# Fitting a nanobody to a nonpolar patch with a polar rim

A patch of hydrocarbon and methionine side chains, bordered by asparagine, histidine and arginine, poses a double problem. A binder must cover the nonpolar surface without crowding it, and must compensate any polar group that it cuts off from water. Here that patch belongs to 2-hydroxy-3-oxopropionate reductase from Escherichia coli, and the binder is a nanobody. Every structure and outcome below is computed, with nothing measured.

Target sequence, which may cover only part of the enzyme: MKLGFIGLGIMGTPMAINLARADHQLHVTTIGPVADELLSLGAVSVETARQVTDASDIIFIMVPDTPQVEDVLFGENGCTKASLKGKTIVDMSSISPIETKRFARQVNETGRRLSRCASLRR

Starting nanobody: QVQLVESGGGLVQSGDSLRLSCTASGRTILPLGMGWYRQAPGKRRELVADINLIFGIKYADSVKGRFTISRDNTKDTVYLQMNSLKPEDTAVYYCNALIVQDGEDYWGKGTQVTVSS

Folding the sequences together gives this model.
């Protein structure tokens, strides 16, 4: 299964490293540098959320706030600009449940494909 | 349509070991977290151990050093090796899986572990 990870800040980088250590093919993108440990585990750095989405079956998002989640999903090079059929988008960012539900509806409406946008808690 | 199938429970003596296993089955899925909870008579269900692809491994303090959780991601199977069992470990042990595609927890039916003195 191919995994994507968008947002490699203080919280996102350790999460992505854990996924890469579990032998999943991982495509990543972030503002700023990608940690050397993540690259040494075989993660592939790409430039845009669209590229991450195109390469992945499941896409994790870990960015600071609602405007960044919106840009990652719907921006010029956002996830919704990729083919979403059969893909799952998992928003792990700390945003309001109301905004999460609205973004999920918009993601499902913009694609001709079977896709999900979900917020997961532990 | 995710089902969790548990095995390995039983009656043992204090100091013995047991190994529990649980397999998630159904359509193609990604179990983000798999783990074990337990419920003793008259007590609330409590976490024993969890292994999460993103957040790593977590143990209850009462089992650290005695229990080891492991996972086979190719089979969607989680294991709990329980060493140095104590009467206080007597409980029904439930498998739990968090399925990323559903955003939902799933639970096994439970398996009884009984540790006699």
């Amino acid at each position: 299964m191919k995994l994507g990870f968008i947002g490699l800040g203080i919280m996102g980088t350790p999460m992505a490293i854990n996924l890469a250590r579990a032998d999943h093919q991982l495509h990543v993108t972030t503002i700023g540098p990608v940690a050397d440990e993540l690259l040494s585990l075989g993660a592939v750095s790409v430039e845009t959320a669209r590229q991450v989405t195109d390469a992945s079956d499941i896409i994790f998002i870990m960015v600071p706030d609602t405007p960044q989640v919106e840009d990652v999903l719907f921006g010029e090079n956002g996830c919704t600009k990729a083919s979403l059929k059969g893909k799952t988008i998992v928003d792990m960012s700390s945003i309001s449940p109301i905004e999460t539900k609205r973004f999920a509806r918009q993601v499902n409406e913009t694609g001709r494909r079977l896709s999900r946008c979900a917020s997961l808690r532990r | 349509q995710v089902q969790l199938v548990e095995s390995g429970g039983g009656l043992v003596q204090s100091g013995d070991s047991l190994r529990l296993s649980c397999t998630a089955s159904g359509r193609t899925i990604l179990p983000l977290g798999m783990g074990w909870y337990r419920q003793a008579p008259g007590k609330r269900r409590e976490l024993v151990a969890d292994i999460n692809l993103i957040f790593g491994i977590k143990y209850a303090d009462s089992v650290k050093g005695r229990f080891t959780i492991s996972r086979d991601n190719t089979k969607d199977t989680v294991y709990l090796q329980m060493n140095s069992l104590k009467p206080e470990d007597t409980a029904v042990y439930y498998c739990n899986a968090l399925i990323v595609q559903d955003g939902e927890d799933y639970w096994g039916k439970g398996t009884q572990v009984t540790v006699s003195s």

Numbering is sequential along each chain, without an antibody scheme. Initially, the binder's Leu30 and Leu32 in CDR1 meet target Ile58 and Phe60, respectively. In CDR2, Ile54 and Phe55 cover target Met15. In CDR3, Val100 rests on target Ile58, Val90 and Leu120, while Gln101 and Asp102 engage target Arg116.

A script chooses the edits, always in the binder. Each mutant is made from, and compared with, the best design so far, called the working design.

## 1. Ile29→Leu + Ile54→Leu + Gly103→Ala

Predicted binding is stronger, and this mutant becomes the working design. Leu54 keeps isoleucine's contacts with target Met15, Leu19, Phe60 and Met92, and the backbone hydrogen bond to Asn18. The other edited positions lose only glancing contacts. Leucine's branching may fit better, but the contacts do not explain the gain.

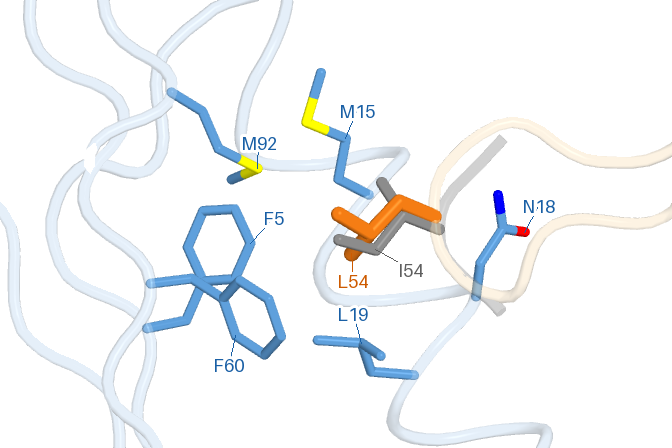
Ile54→Leu, with the old side chain gray and the new one orange, among target Met15, Asn18, Leu19, Phe60 and Met92 in blue. Each close-up shows one of several predicted models, with close polar atoms joined by dashes; a bond that most other predictions lack is treated as absent in the text.

## 2. Leu53→Val + Leu54→Met + Leu98→Gln

Predicted affinity falls sharply. Met54 keeps the same partners, Val53 settles against target Leu19, and Gln98 in CDR3 reaches target Leu120. The whole pose shifts, however. Placing an amide against hydrocarbon may be costly, though no edit is isolated, and none is kept.

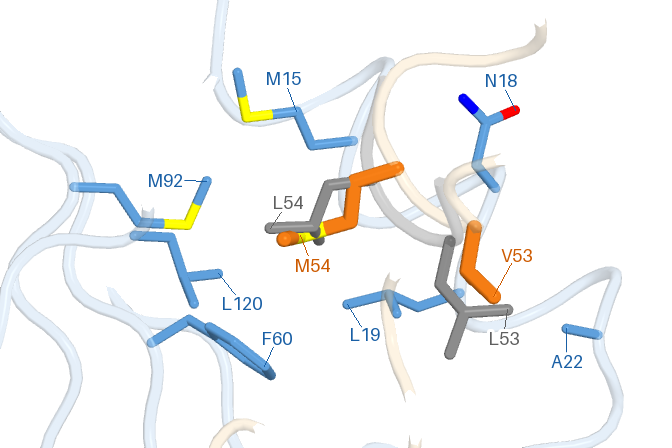
Leu54→Met and Leu53→Val near target Met15, Asn18, Leu19 and Phe60.

## 3. Phe55→Tyr + Gly56→Leu

This pair is computed to be highly unfavorable. In the working design, Phe55 lies on target Met15 and Gly56 grazes Asn18 in the same target helix. The mutant cannot be placed reliably, so a poorly accommodated hydroxyl or the loss of glycine's backbone freedom is only a possible cause.

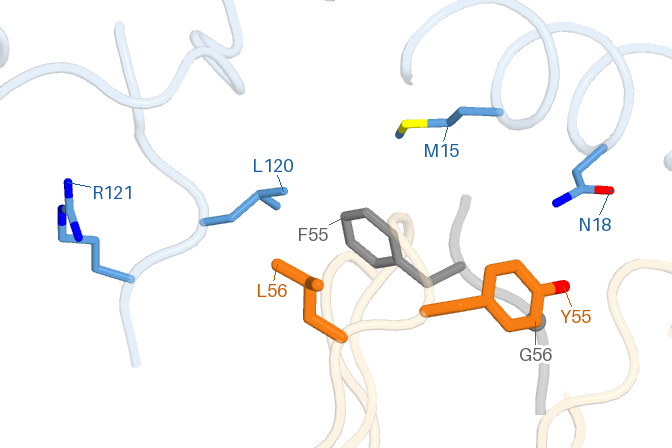
Phe55→Tyr and Gly56→Leu with target Met15, Asn18, Leu120 and Arg121.

## 4. Leu30→Phe + Gly33→Ile + Leu53→Glu + Glu104→Gln

The mutant is superior by the score, and all four edits carry forward. Phe30 retains target Ile58 and adds Leu3 and His24. Ile33 in CDR1 reaches target Leu120, where glycine had no lasting contact. Glu53 replaces leucine's loose contacts with a hydrogen bond to target His24, while position 104 stays unengaged. Broader nonpolar coverage and a polar partner for histidine are both plausible contributors.

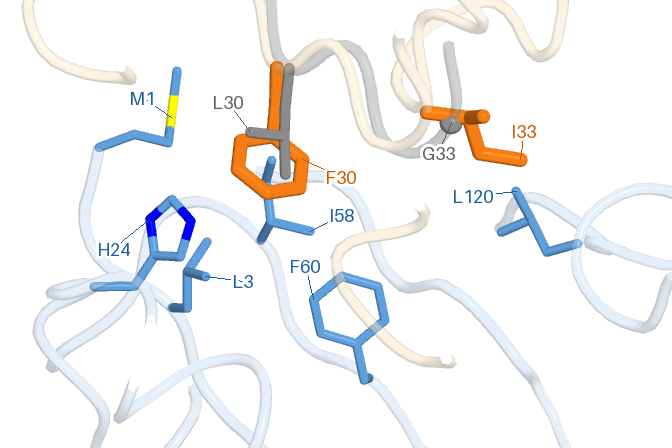
Leu30→Phe and Gly33→Ile with target Leu3, His24, Ile58 and Leu120.

## 5. Asp50→Glu + Ile99→Val

These edits are predicted to be harmless but bring no clear gain, so the working design stands. Neither position 50 in CDR2 nor 99 in CDR3 has a persistent target partner before or after. Binder Ile33 loses target Leu120 without an evident net cost.

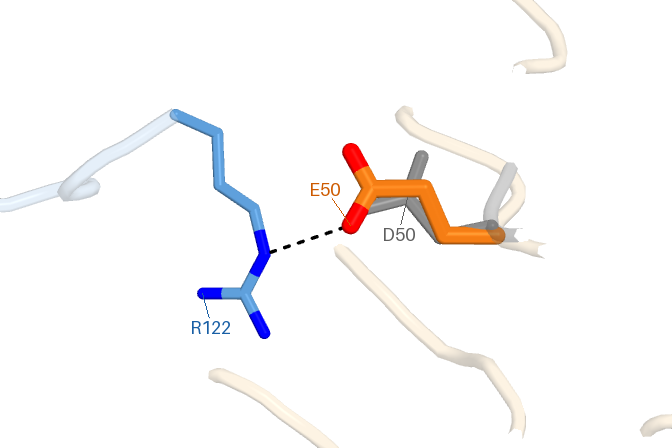
Asp50→Glu with target Arg122.

## 6. Asp50→Glu + Phe55→Leu

Predicted binding is essentially unchanged, and the edits are not adopted. Glu50 again finds no partner. Leu55 keeps target Met15 but gives up the ring's contact with Met92, suggesting that a smaller nonpolar side chain can suffice here.

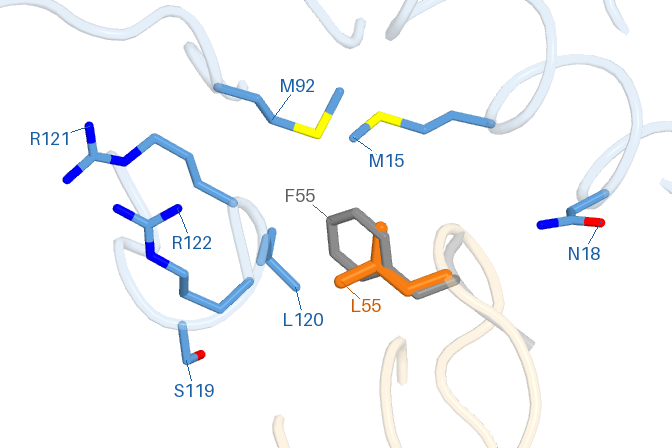
Phe55→Leu near target Met15, Asn18 and Met92.

## 7. Glu53→Thr + Val100→Thr

Predicted binding is weaker. Thr53 touches target Leu19 and lacks glutamate's hydrogen bond to His24. Thr100 keeps target Ile58 but exchanges Val90 for Phe60. Threonine resembles valine in shape, yet brings a hydroxyl onto these nonpolar strands. Either that mismatch or the missing hydrogen bond could account for the decline.

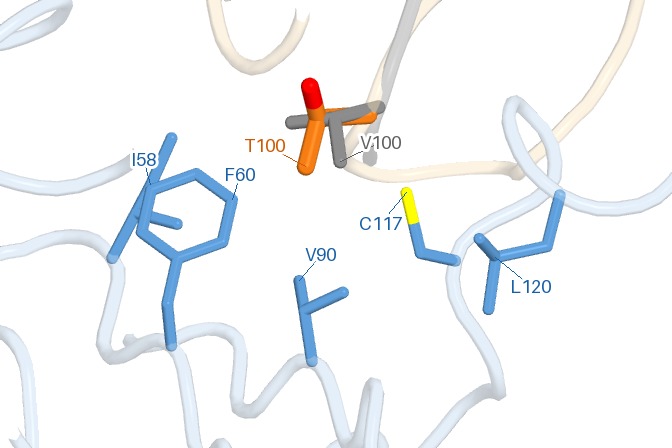
Val100→Thr beside target Ile58, Phe60 and Val90.

## 8. Phe30→Thr + Val100→Leu + Gln101→His

The combination is far inferior by the score. Phe30 and Val100 ordinarily share target Ile58, with Gln101 brushing it too. Shrinking the ring while enlarging the valine could disrupt this cluster, but the prediction offers no dependable arrangement in which to check.

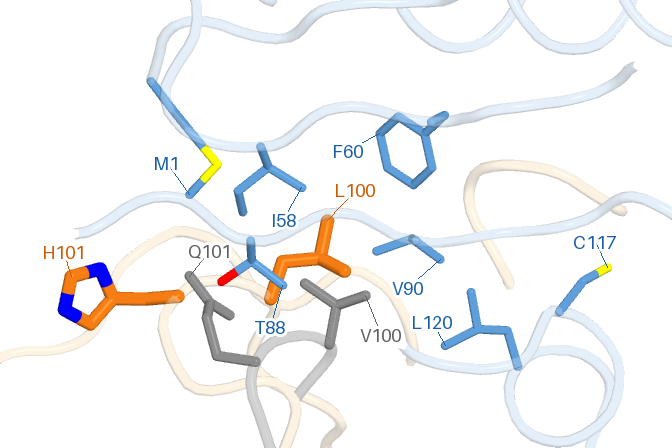
Val100→Leu and Gln101→His with target Ile58, Phe60, Thr88 and Val90.

## 9. Thr28→Lys + Pro31→Tyr + Phe55→Leu

Predicted affinity holds about level, leaving the working design in place. In CDR1, Lys28 skims target Met1 as threonine did, and position 31 remains unengaged. Leu55 again keeps target Met15. Elsewhere, binder Phe30 gains target Phe60 and binder Asp50 forms a salt bridge with target Arg122, while binder Leu32 and Ile33 lose target Leu120. These changes may offset one another.

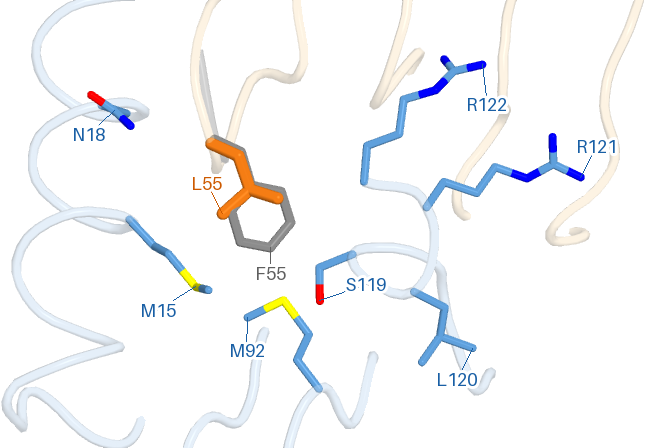
Phe55→Leu with target Met15, Met92, Leu120 and Arg122.

## 10. Leu54→Trp + Phe55→Tyr + Gln101→Asn

Together these are predicted to be very harmful. No reliable binding geometry emerges. Leu54 had occupied the space between the target's helix and Phe60, with Phe55 alongside, whereas Gln101 made only light contacts. Enlarging both CDR2 residues may overcrowd that space.

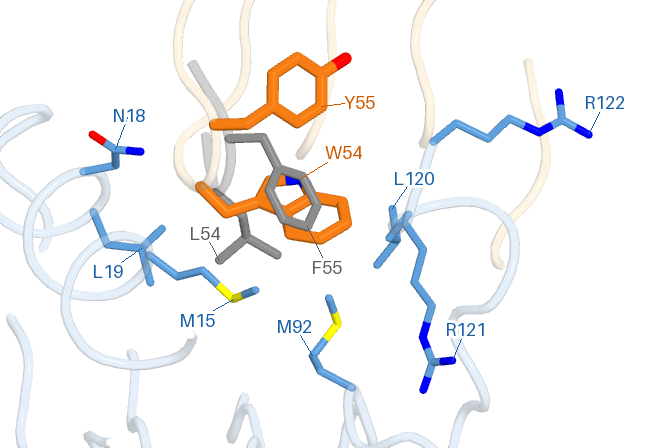
Leu54→Trp and Phe55→Tyr, overlaid on the working design's pose, with target Met15, Asn18, Leu19 and Met92.

## 11. Leu32→Ile + Gly56→Ser

Predicted binding is much weaker. Leu32 had rested on target Phe60 and Leu120, with Gly56 near target Asn18, but the mutant's placement is uncertain. As in mutant 3, the loop may need glycine's flexibility. Moving the branch of residue 32 closer to the backbone could also spoil its fit.

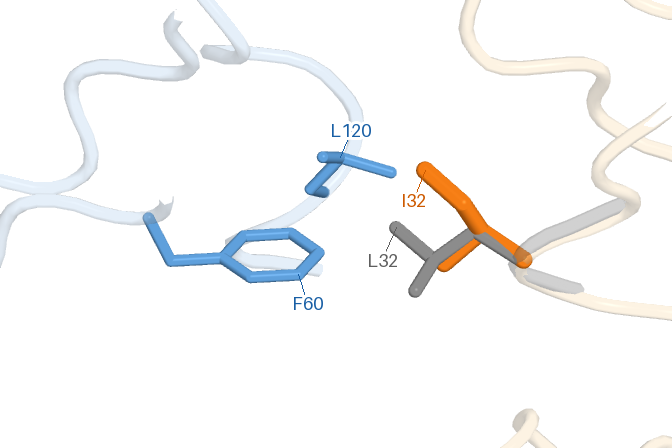
Leu32→Ile, overlaid on the working design's pose, with target Phe60 and Leu120.

## 12. Thr28→Phe + Glu53→Asp + Leu54→Trp

This mutant is computed to be strongly unfavorable. Phe28 loses a faint contact with target Met1, and Asp53 preserves the hydrogen bond to target His24. Trp54 keeps leucine's partners and adds target Leu120, but binder Val100 leaves target Ile58. The bulky indole may disturb the fit elsewhere, so touching more of the target need not help.

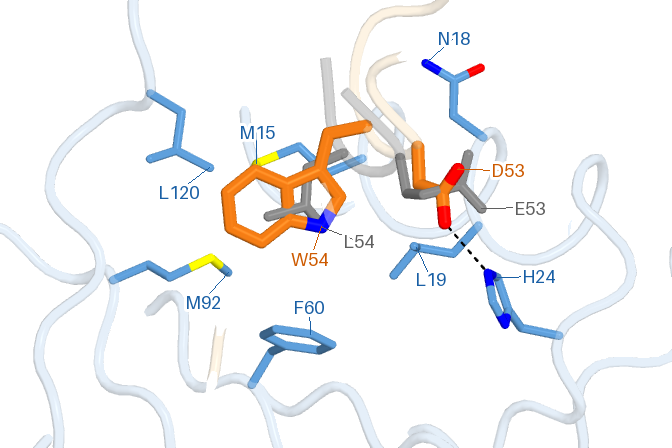
Leu54→Trp and Glu53→Asp among target Met15, Leu19, His24, Phe60 and Leu120.

## 13. Leu29→Phe + Phe30→Leu + Glu53→Leu + Phe55→Leu

Predicted affinity falls steeply. Position 29 remains peripheral, while Leu30 trades target Leu3 and His24 for Met1. Leu53 exchanges the hydrogen bond for contact with target Leu19 and Phe60, and Leu55 merely grazes target Asn18. The unedited binder Leu54 loses target Phe60 and its backbone bond to Asn18, suggesting that CDR2 sits differently.

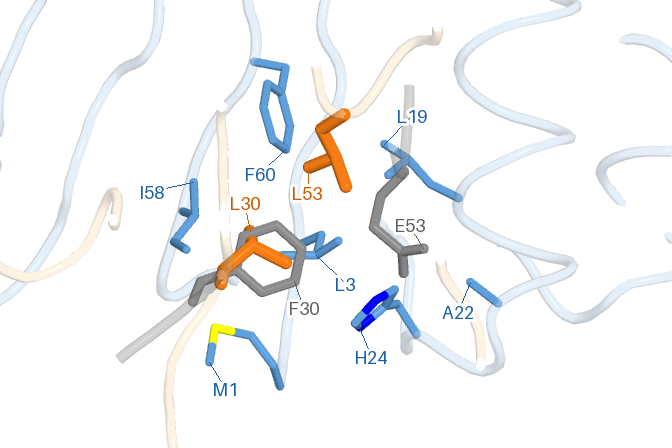
Phe30→Leu and Glu53→Leu with target Leu3, Leu19, His24, Ile58 and Phe60.

## 14. Thr28→Ile + Gln101→Leu

By the score, this pair is greatly inferior. Ile28 loses a light touch on target Met1, Leu101 gains a backbone hydrogen bond to target Ser115, and binder Ile33 leaves target Leu120. That last loss is tolerated in mutant 5, so the contacts leave the large penalty unexplained.

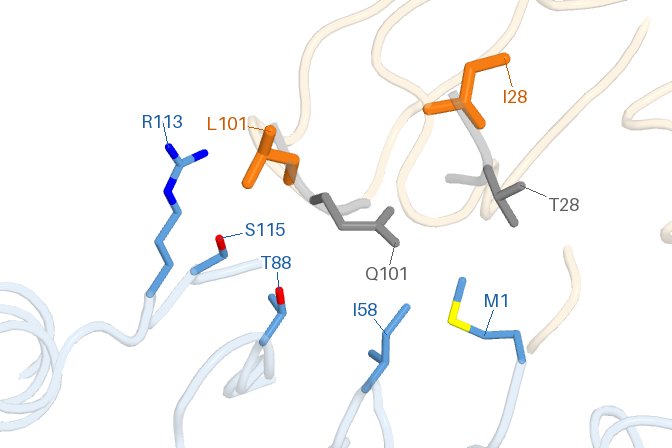
Gln101→Leu and Thr28→Ile with target Met1, Ile58, Thr88 and Ser115.

## 15. Leu32→Trp + Phe55→Leu + Val100→Phe

The edits are predicted to be severely harmful. Trp32 spreads across target Leu3, Leu19, Ile58 and Phe60. Phe100 leaves target Ile58 to cover Phe60, Val90 and Leu120, and Leu55 swaps target Met92 for Leu120. Meanwhile binder Glu53 loses its hydrogen bond to target His24. The new rings may compete for the same surface.

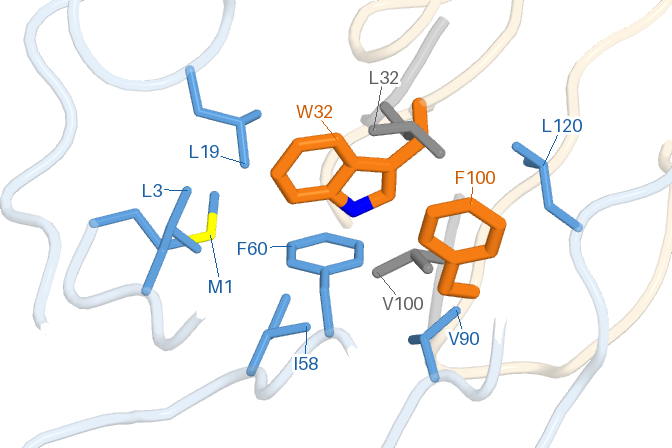
Val100→Phe and Leu32→Trp with target Leu3, Leu19, Ile58, Phe60 and Val90.

## 16. Leu29→Val + Leu98→Tyr

Predicted affinity rises, and both edits enter the working design. Val29 only brushes target Met1, as leucine did. Tyr98 lies against target Arg121, whereas Leu98 had come to rest on Leu120. An aromatic ring suits arginine's long chain and flat, charged tip, making tyrosine a plausible contributor, although the edits are not tested separately.

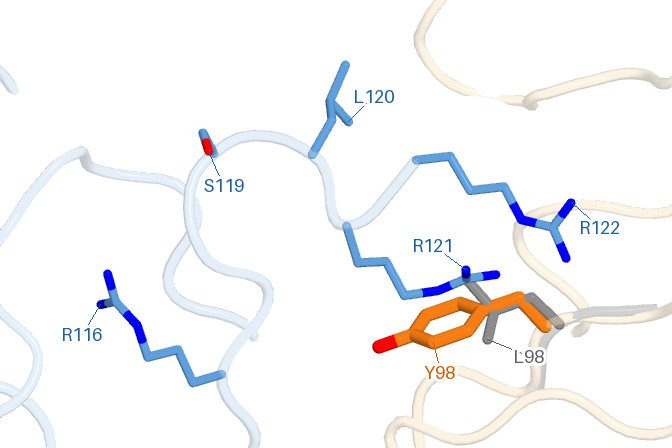
Leu98→Tyr beside target Leu120, Arg121 and Arg122.

## 17. Ile33→Val + Leu54→Val + Phe55→Thr + Asp105→Glu

This set is computed to be unfavorable. Ile33 now rests against target Arg122 in the working design, and valine hardly reaches it. Val54 loses target Phe60, while Thr55 loosens the contacts with target Met15 and Leu120. In CDR3, Asp105 forms salt bridges with target Arg121 and Arg122, but glutamate keeps only the latter. Several modest losses may add up.

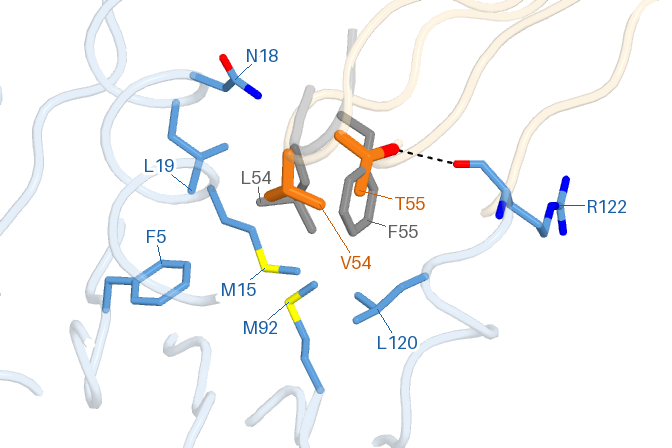
Leu54→Val and Phe55→Thr with target Met15, Asn18, Leu19, Met92 and Leu120.

## 18. Phe30→Leu + Ile33→Val + Glu53→Leu + Tyr98→Leu

The result is weaker predicted binding. Leu30 loses target Met1 and His24, and Leu53 touches target Leu19 instead of bonding to His24. Binder framework residue Asn73 also leaves that histidine, and binder Gln101 leaves target Ile58. Val33 keeps target Arg122, but Leu98 gives up target Arg121. Reduced engagement of the polar rim is a reasonable explanation.

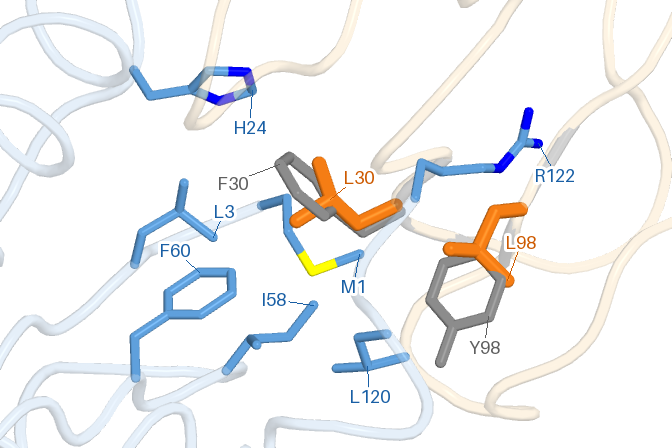
Phe30→Leu and Tyr98→Leu with target Met1, Leu3, His24, Ile58, Phe60 and Arg122.

## The final design and what the predictions favor

Mutant 16 is the best overall, far superior to the start by the score and with a confidently predicted interface. It accumulates the edits of mutants 1, 4 and 16, giving Ile29→Val + Leu30→Phe + Gly33→Ile + Leu53→Glu + Ile54→Leu + Leu98→Tyr + Gly103→Ala + Glu104→Gln.

Final nanobody: QVQLVESGGGLVQSGDSLRLSCTASGRTVFPLIMGWYRQAPGKRRELVADINELFGIKYADSVKGRFTISRDNTKDTVYLQMNSLKPEDTAVYYCNAYIVQDAQDYWGKGTQVTVSS

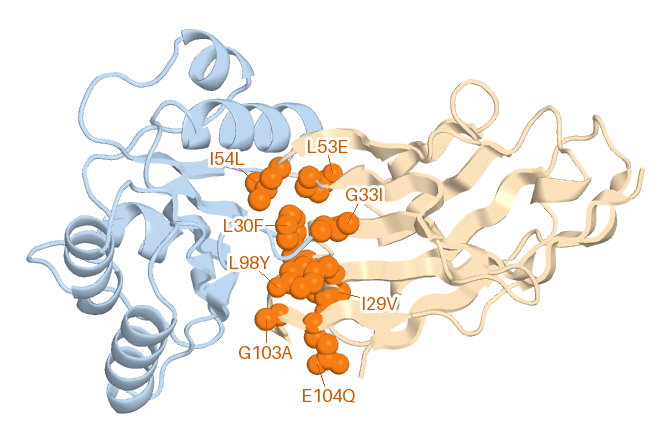
The final complex, with the target pale blue, the binder pale orange and side chains that differ from the start as orange spheres.

Because every mutant combines edits, preferences at individual positions remain inferences. At the nonpolar center, the predictions favor medium aliphatic side chains: binder Leu54 against target Met15, Leu19, Phe60 and Met92, with its backbone bonded to Asn18; binder Leu32 on target Phe60; and binder Val100 on target Ile58 and Val90. Binder Phe30 extends this cover toward target Leu3 and His24. Position 55 accepts phenylalanine or, in some backgrounds, leucine.

At the rim, they favor binder Glu53 as a hydrogen-bond partner for target His24, supported by binder Asn73. Target Arg121 and Arg122 are met by the binder's Tyr98 and Ile33, respectively, and by its acidic Asp105. Binder Asp50 adds a salt bridge to Arg122, and binder Tyr37 and Asn96 add hydrogen bonds.

The predictions argue against tryptophan at binder position 32 or 54, tyrosine at 55, shrinking Phe30, replacing Gly56, and larger or polar residues at 100, all of which appear only in inferior combinations. They favor a snug, uncrowded nonpolar center, with polar and aromatic partners for the histidine and arginines around it.